# Side-chain swaps in a nanobody against the phosphocarrier protein HPr

The nanobody covers a largely helical face of HPr, a phosphocarrier protein from Bacillota. This surface combines a nonpolar patch with exposed arginine, tyrosine and glutamate side chains. All structures here are computer models, and every effect on binding is predicted from them rather than measured.

Target sequence: MTQRTVTIKTSLDARQAAYFVQTASKFNSEIQVSVEDKKINAKSIMGTIALNMKEGQTATIFADGADEALAVEELAAVLC

Starting nanobody sequence: QVQLAETGGGLVQPGGARTLSCAASESISSMLFIGWYRQAPGKPRELVAEILIGDFILYGDSLKGRFTISRDNAANTVNLQMNNLAPEDTALYYCNAEVAYGRRLYSYWGQGTQVTVSS

A model of the two together, with the target as the first chain:
């Protein structure tokens, strides 16, 4: 399991959340994202939208699987 | 390159219904979103409805309840059912989709289909 914490550079609207979810879905790892007290499945569009990621918030990405390191790196790049 | 072809436009009486269809040259299920925009003369283009990846649906603020978007996987089309049409719905209706290649997002537009609601 690998995790990475980033500062969100651009608030995610529904379309940007769709891009985040599509990116997450390319990986075999189980992936979760946490903002404040909420933790959701990064491959879920509804969960990602509900997370309501906004510029300046801190997000933590958790990945567990064979491609966990690349998954965390790529998703961090989407957020910051 | 994604190609989008709209059909179903035409003249409609007030209170009438009409279904628009958008056929895509690539699988709709692989797109970030696909949906409909419209532009009335002298107004900016506005969102009507779209389906995002994961089948999440968004409707334009003023259109909720009268318009329904759906996907037909067998035909590879996205359909817009419009009910209780009014002259204010007169517009050119565009199919729009977005696809990601690597980190770049590409937006594709159809040529549009005209819906005219006679008053």
């Amino acid at each position: 399991m690998t995790q990475r914490t980033v500062t969100i550079k651009t608030s995610l609207d529904a379309r940007q959340a769709a891009y985040f979810v599509q990116t997450a879905s390319k990986f075999n790892s189980e992936i979760q994202v946490s903002v404040e007290d909420k933790k959701i499945n990064a491959k879920s569009i509804m969960g990602t939208i509900a997370l309501n990621m906004k510029e300046g918030q801190t997000a933590t990405i958790f990945a567990d699987g064979a491609d966990e390191a690349l998954a965390v790196e790529e998703l961090a790049a989407v957020l910051c | 390159q994604v190609q989008l072809a709209e059909t179903g436009g035409g003249l409609v009486q007030p209170g009438g219904a009409r279904t628009l269809s958008c056929a895509a040259s690539e699988s709709i299920s692989s797109m970030l979103f696909i949906g409909w925009y419209r532009q009335a003369p002298g107004k900016p283009r506005e969102l009507v409805a779209e389906i995002l990846i994961g089948d999440f649906i968004l409707y334009g603020d003023s259109l909720k309840g009268r318009f329904t978007i759906s996907r037909d996987n067998a035909a590879n089309t996205v359909n817009l059912q419009m009910n209780n049409l009014a002259p204010e719905d007169t517009a050119l209706y565009y199919c729009n989709a977005e696809v990601a290649y690597g980190r770049r997002l590409y937006s594709y537009w159809g040529q549009g289909t005209q819906v005219t609601v006679s008053s």

Residues are numbered sequentially along each chain, not by an antibody scheme. In the starting model, the binder's CDR2 loop lies against target Ala14, Ala18, Gln22, Ile45, Met46 and Ile49, while CDR3 reaches target Tyr19 and Glu74. Binder Phe33, Tyr37 and Glu50 surround target Arg15. Each trial is compared with the parent sequence, the best design up to that point.

## Trial 1: L52M

In the modelling, L52M appears to compromise binding. Binder Leu52 in CDR2 rests against target Ala14, whereas the methionine variant has no reliable placement. A longer, more flexible chain may fit this spot less well.

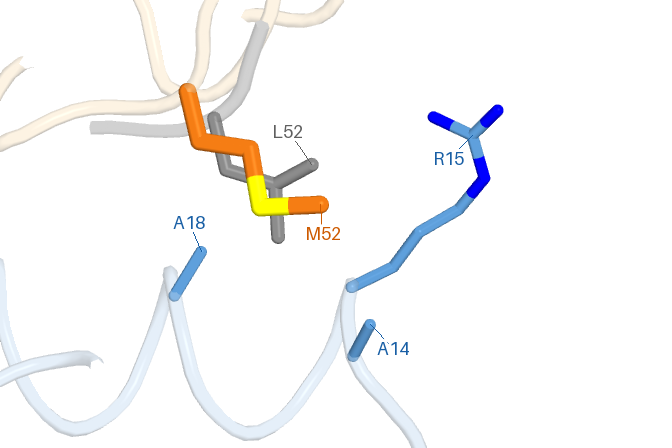
L52M beside target Ala14, Arg15 and Ala18, with the old side chain gray, the new one orange and target residues blue. The close-ups each come from a single predicted structure, whose polar contacts are dashed; some don't hold up in repeat predictions, and the text doesn't count them.

## Trial 2: L52K

The L52K variant has lower predicted affinity than the parent sequence. Its position on HPr is uncertain, but a charge is plausibly unwelcome against the methyl group of target Ala14 and near the positive Arg15.

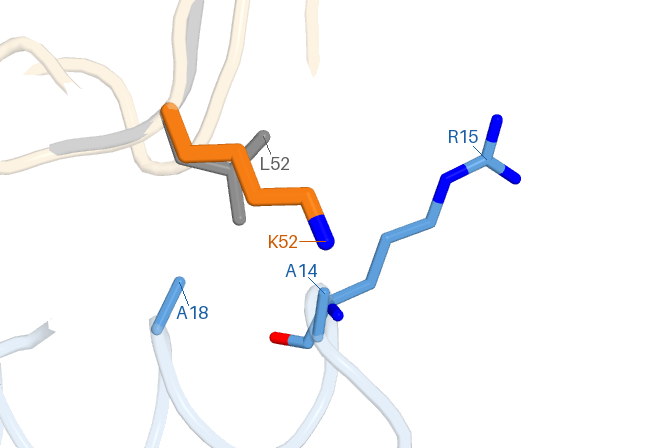
L52K laid onto the parent's pose, with target Ala14, Arg15 and Ala18.

## Trial 3: F56I

After F56I, the binder is expected to bind more loosely. Its CDR2 residue Phe56 spans target Ile45, Met46 and Ile49. The variant yields no dependable structure, though isoleucine probably cannot cover this nonpolar patch as a broad ring does.

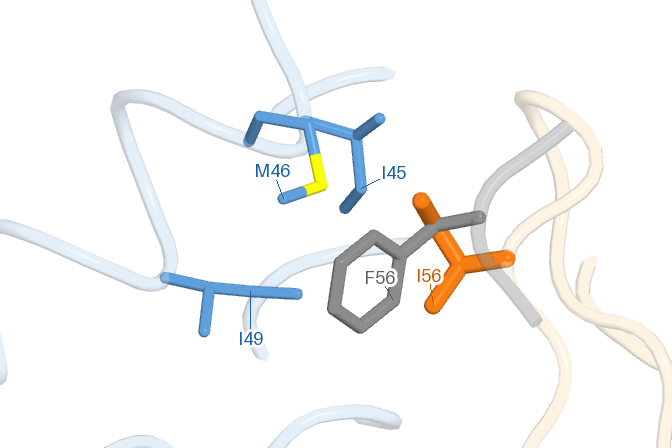
F56I with target Ile45, Met46 and Ile49.

## Trial 4: E50G

The model predicts impaired binding for E50G. Binder Glu50 in CDR2 forms a salt bridge with target Arg15, which glycine cannot make. That loss is the likely cause, although the variant's contacts are unresolved.

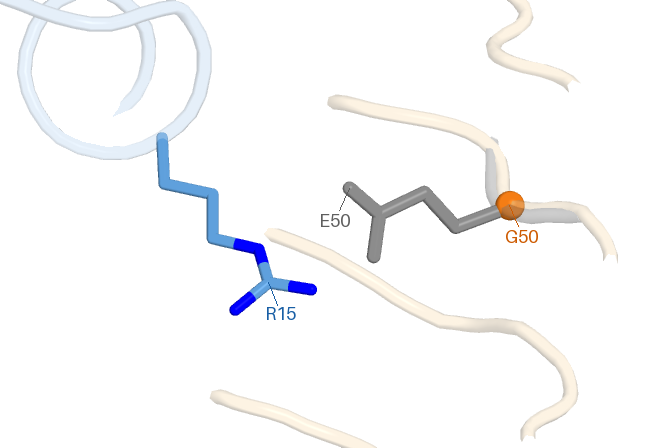
E50G superimposed on the parent's pose, with target Arg15.

## Trial 5: L105W

The complex with the L105W variant is predicted to be less tight than that of the parent sequence. Binder Leu105 in CDR3 lies against target Tyr19. Tryptophan may be too bulky here, but no trustworthy pose is available to confirm this.

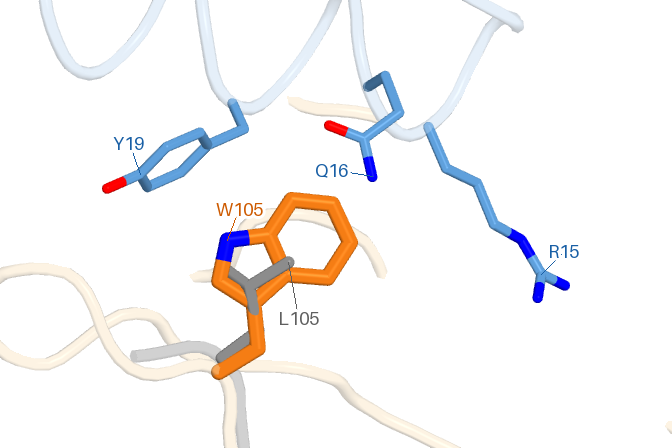
L105W with target Arg15, Gln16 and Tyr19.

## Trial 6: A100Q

For the A100Q variant, computed affinity falls. Binder Ala100 in CDR3 sets its methyl group against target Tyr19. The new arrangement is unclear, and so close an approach may leave little room for a long polar side chain.

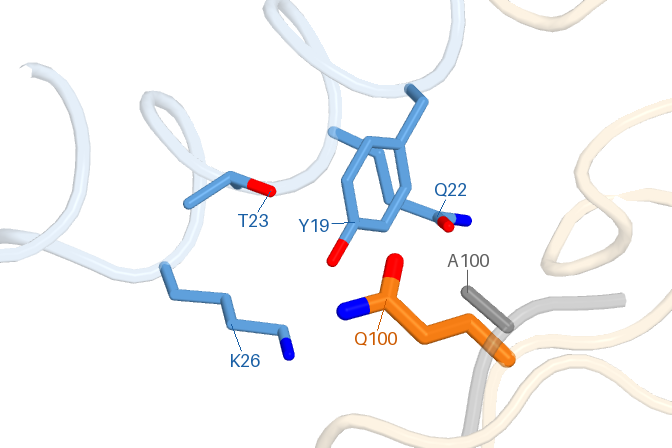
A100Q with target Tyr19, Gln22, Thr23 and Lys26.

## Trial 7: I53A

By prediction, I53A appears to weaken binding. Binder Ile53 in CDR2 touches target Ala18 and Gln22. The variant cannot be placed with confidence, but alanine is presumably too short to fill the same space.

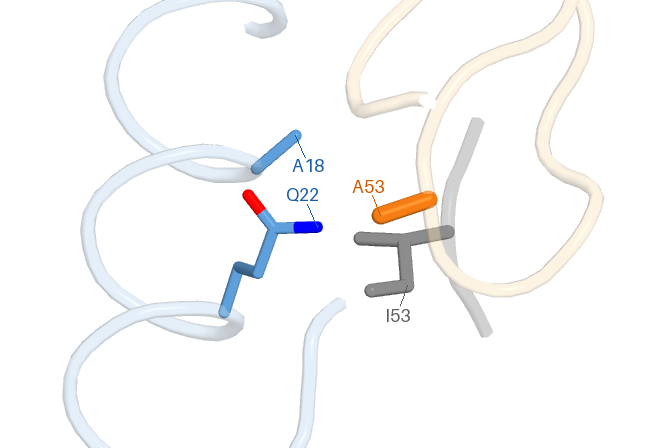
I53A with target Ala18 and Gln22.

## Trial 8: L52V

Modelled affinity is lower for L52V than for the parent sequence. Valine is nonpolar but may not reach target Ala14, and its pose is unsettled. With methionine and lysine also faring worse, the site seems to favor leucine's particular shape.

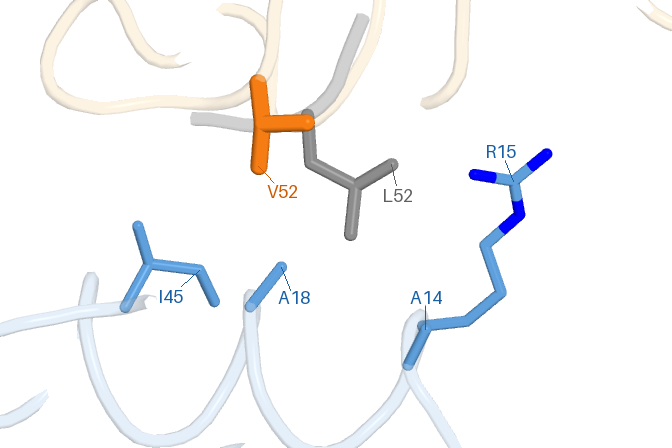
L52V with target Ala14, Arg15, Ala18 and Ile45.

## Trial 9: R103W

After R103W, the binder is predicted to hold HPr more loosely. Binder Arg103 in CDR3 forms a salt bridge with target Glu74. No clear geometry emerges for the variant, but an uncharged indole cannot keep that pairing, which may explain the result.

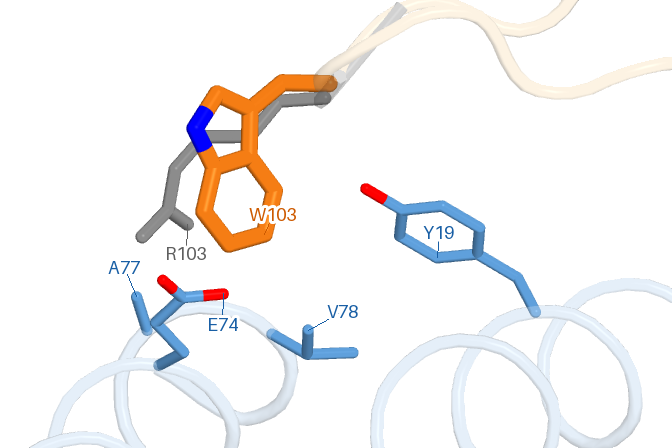
R103W with target Tyr19, Glu74, Ala77 and Val78.

## Trial 10: E50S

The model indicates impaired binding for E50S, without a well-defined complex. Serine can form hydrogen bonds but lacks the charge and reach that glutamate offers target Arg15. Together with E50G, this suggests that the salt bridge itself matters.

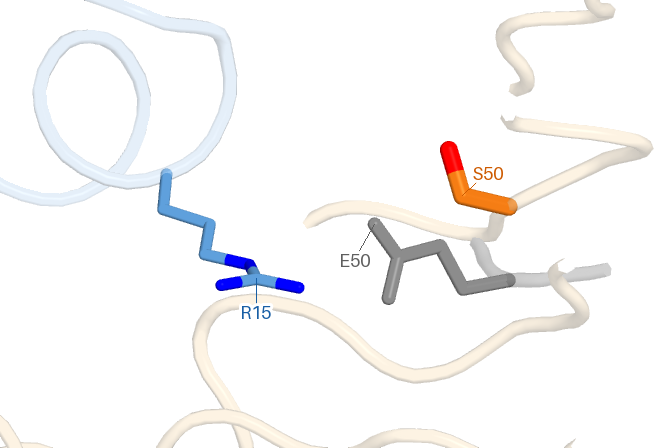
E50S with target Arg15.

## Trial 11: F33Q

The F33Q variant is computed to bind less tightly than the parent sequence. Binder Phe33 in CDR1 leans on target Arg15, while the glutamine's contacts remain undetermined. A polar amide may be a poorer packing partner for the arginine.

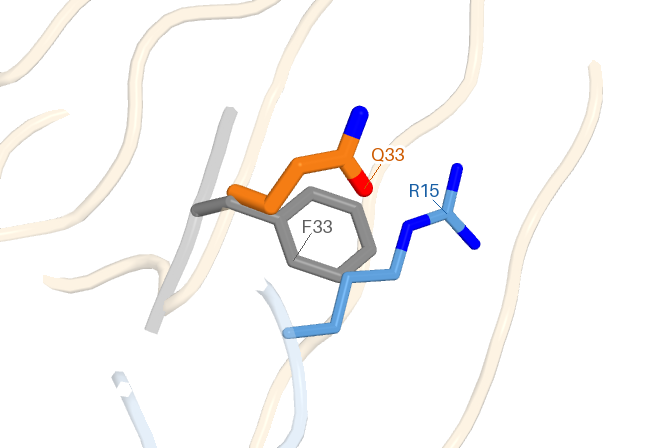
F33Q with target Arg15.

## Trial 12: L58F

For L58F, predicted affinity drops. Binder Leu58 in CDR2 only grazes target Ala14, and the variant has no convincing pose, so the contacts do not explain the loss. The starting design remains the parent sequence.

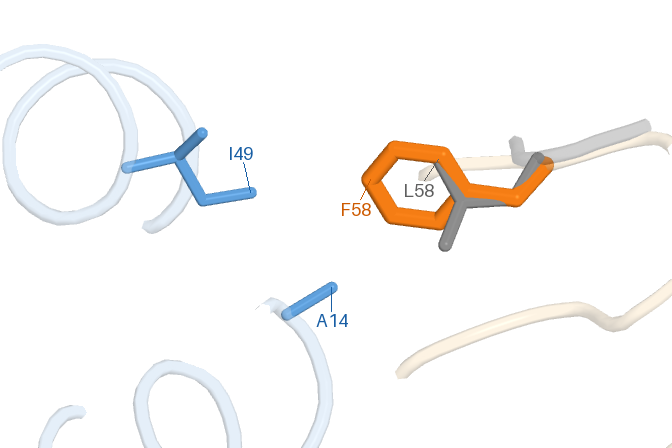
L58F with target Ala14 and Ile49.

## Trial 13: F33V

In the modelling, F33V appears to boost binding. Valine keeps the ring's contact with target Arg15, which loses a hydrogen bond with binder Tyr37 and gains one with binder Asn96. Binder Leu32 now reaches target Ala18, and binder Ile53 reaches target Val21.

A smaller residue that, unlike glutamine, stays nonpolar may let the neighboring loops settle closer to the helix. F33V joins the parent sequence.

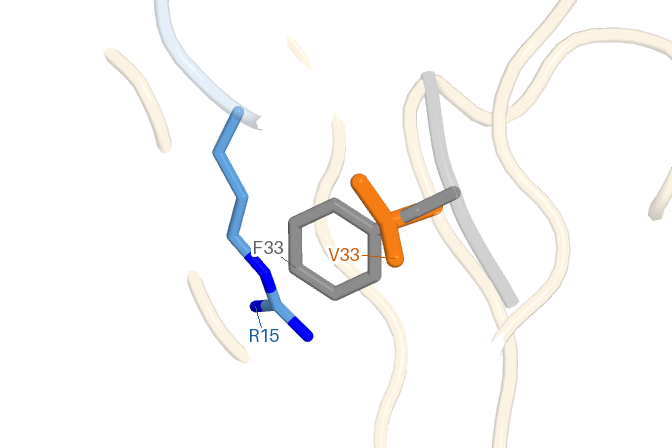
F33V with target Arg15.

## Trial 14: L32S

The L32S variant has far lower predicted affinity than the parent sequence and is not kept. Binder Leu32 in CDR1 lies across target Ala18, Tyr19 and Gln22. The variant lacks a reliable placement, but small, polar serine probably gives up most of this packing.

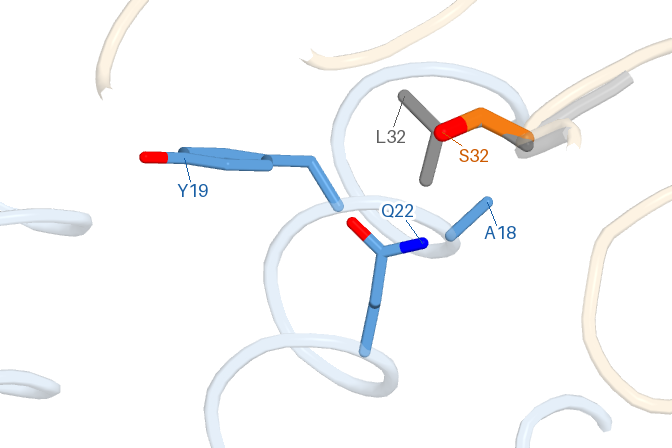
L32S laid onto the parent's pose, with target Ala18, Tyr19 and Gln22.

## Trial 15: E98N

After E98N, the binder is expected to bind more tightly. In the parent, CDR3 residue Glu98 both lies against target Arg15 and forms a salt bridge with it, and asparagine keeps only the packing. Binder Leu105 gains contact with that arginine, while the backbone of binder Gly102 loses its hydrogen bond to target Tyr19.

These contacts do not readily explain a gain. Possibly, with binder Glu50 already pairing with the arginine, a second carboxylate costs more to strip of water than it returns. E98N is carried forward.

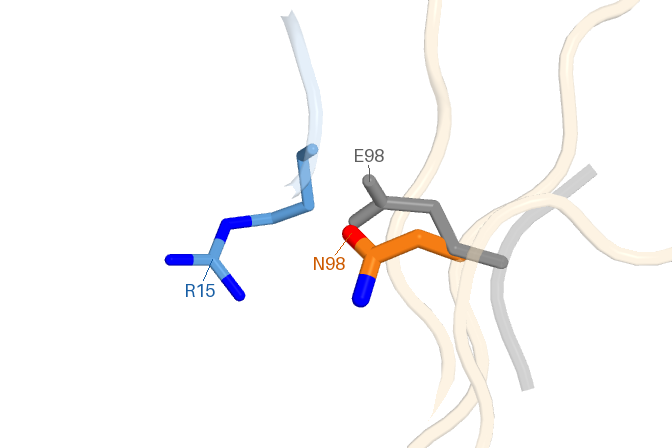
E98N with target Arg15.

## Trial 16: F56Y

The model predicts essentially unaltered binding for F56Y. Tyrosine covers target Ile45, Met46 and Ile49 as phenylalanine does. Set beside F56I, this suggests that the aromatic ring matters and the hydroxyl adds little. The parent sequence keeps Phe56.

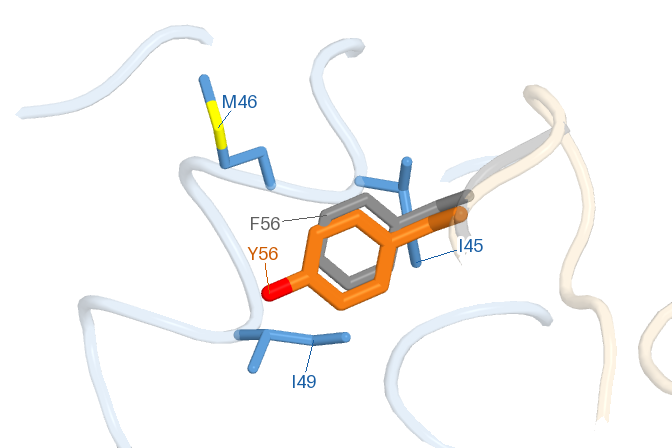
F56Y with target Ile45, Met46 and Ile49.

## Trial 17: L105I

The L105I complex is predicted to be about as tight as that of the parent sequence. Both isomers touch target Arg15, Gln16 and Tyr19. Given the tryptophan result, size seems to count for more here than branching. The binder retains Leu105.

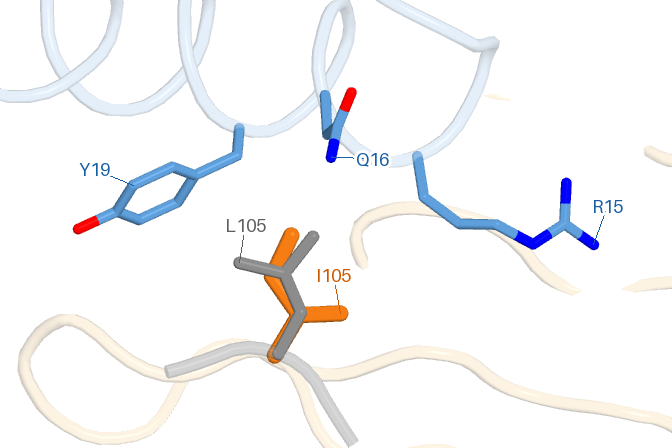
L105I with target Arg15, Gln16 and Tyr19.

## Trial 18: G54Q

For the G54Q variant, predicted affinity rises sharply. Binder Gly54 in CDR2 has no lasting contact with HPr, whereas glutamine hydrogen-bonds to the backbone of target Lys43 and Ile45 and also rests against Ile45. Binder Ile53 exchanges its contact with target Gln22 for one with Ile45, and binder Leu105 no longer touches target Arg15.

The gain plausibly comes from an amide with enough reach to engage backbone groups where a target loop meets a helix. The swap is kept.

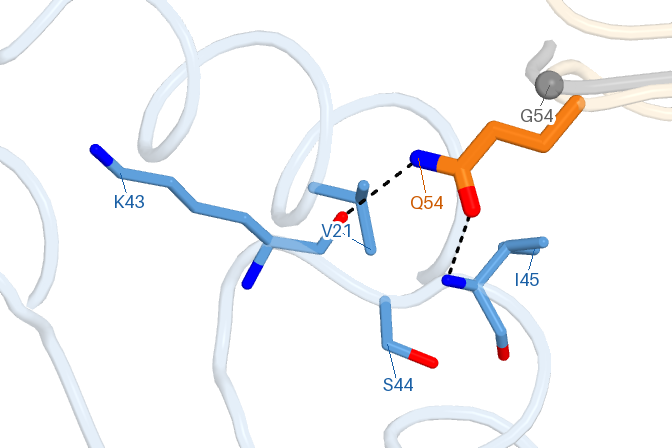
G54Q with target Val21, Lys43, Ser44 and Ile45.

## The F33V/G54Q/E98N design

The best design overall is F33V/G54Q/E98N, which is predicted to bind far better than the starting nanobody. Its interface is modelled with confidence and again includes the hydrogen bond between binder Tyr37 and target Arg15.

Final sequence: QVQLAETGGGLVQPGGARTLSCAASESISSMLVIGWYRQAPGKPRELVAEILIQDFILYGDSLKGRFTISRDNAANTVNLQMNNLAPEDTALYYCNANVAYGRRLYSYWGQGTQVTVSS

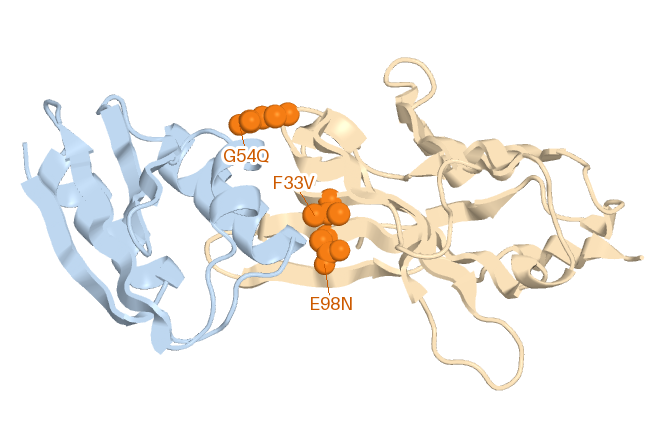
The whole final complex, with the target pale blue, the binder pale orange and the F33V/G54Q/E98N side chains as orange spheres.

## What HPr wants from a binder

Over the target's nonpolar patch, the predictions favor closely fitted CDR2 side chains. Binder Leu52 meets target Ala14, Ile45 and Ile49, binder Ile53 meets target Ala18, Val21 and Ile45, and phenylalanine or tyrosine at binder position 56 covers target Ile45, Met46 and Ile49. Beside them, glutamine at position 54 adds hydrogen bonds to the target backbone.

Around target Arg15, they favor the binder's acidic Glu50, supported by small, nonpolar Val33 and neutral Asn98. Target Tyr19 is best served by binder Leu32, a small Ala100 and leucine or isoleucine at position 105, while target Glu74 pairs with the binder's positive Arg103.

The predictions disfavor removing the binder's charges at positions 50 and 103, placing polar residues at 33, 52, 100 and especially 32, shortening Ile53, losing the ring at 56, and adding aromatic bulk at 58 or 105. Nonpolar character alone seems insufficient, since even methionine or valine in place of binder Leu52 lowers predicted affinity.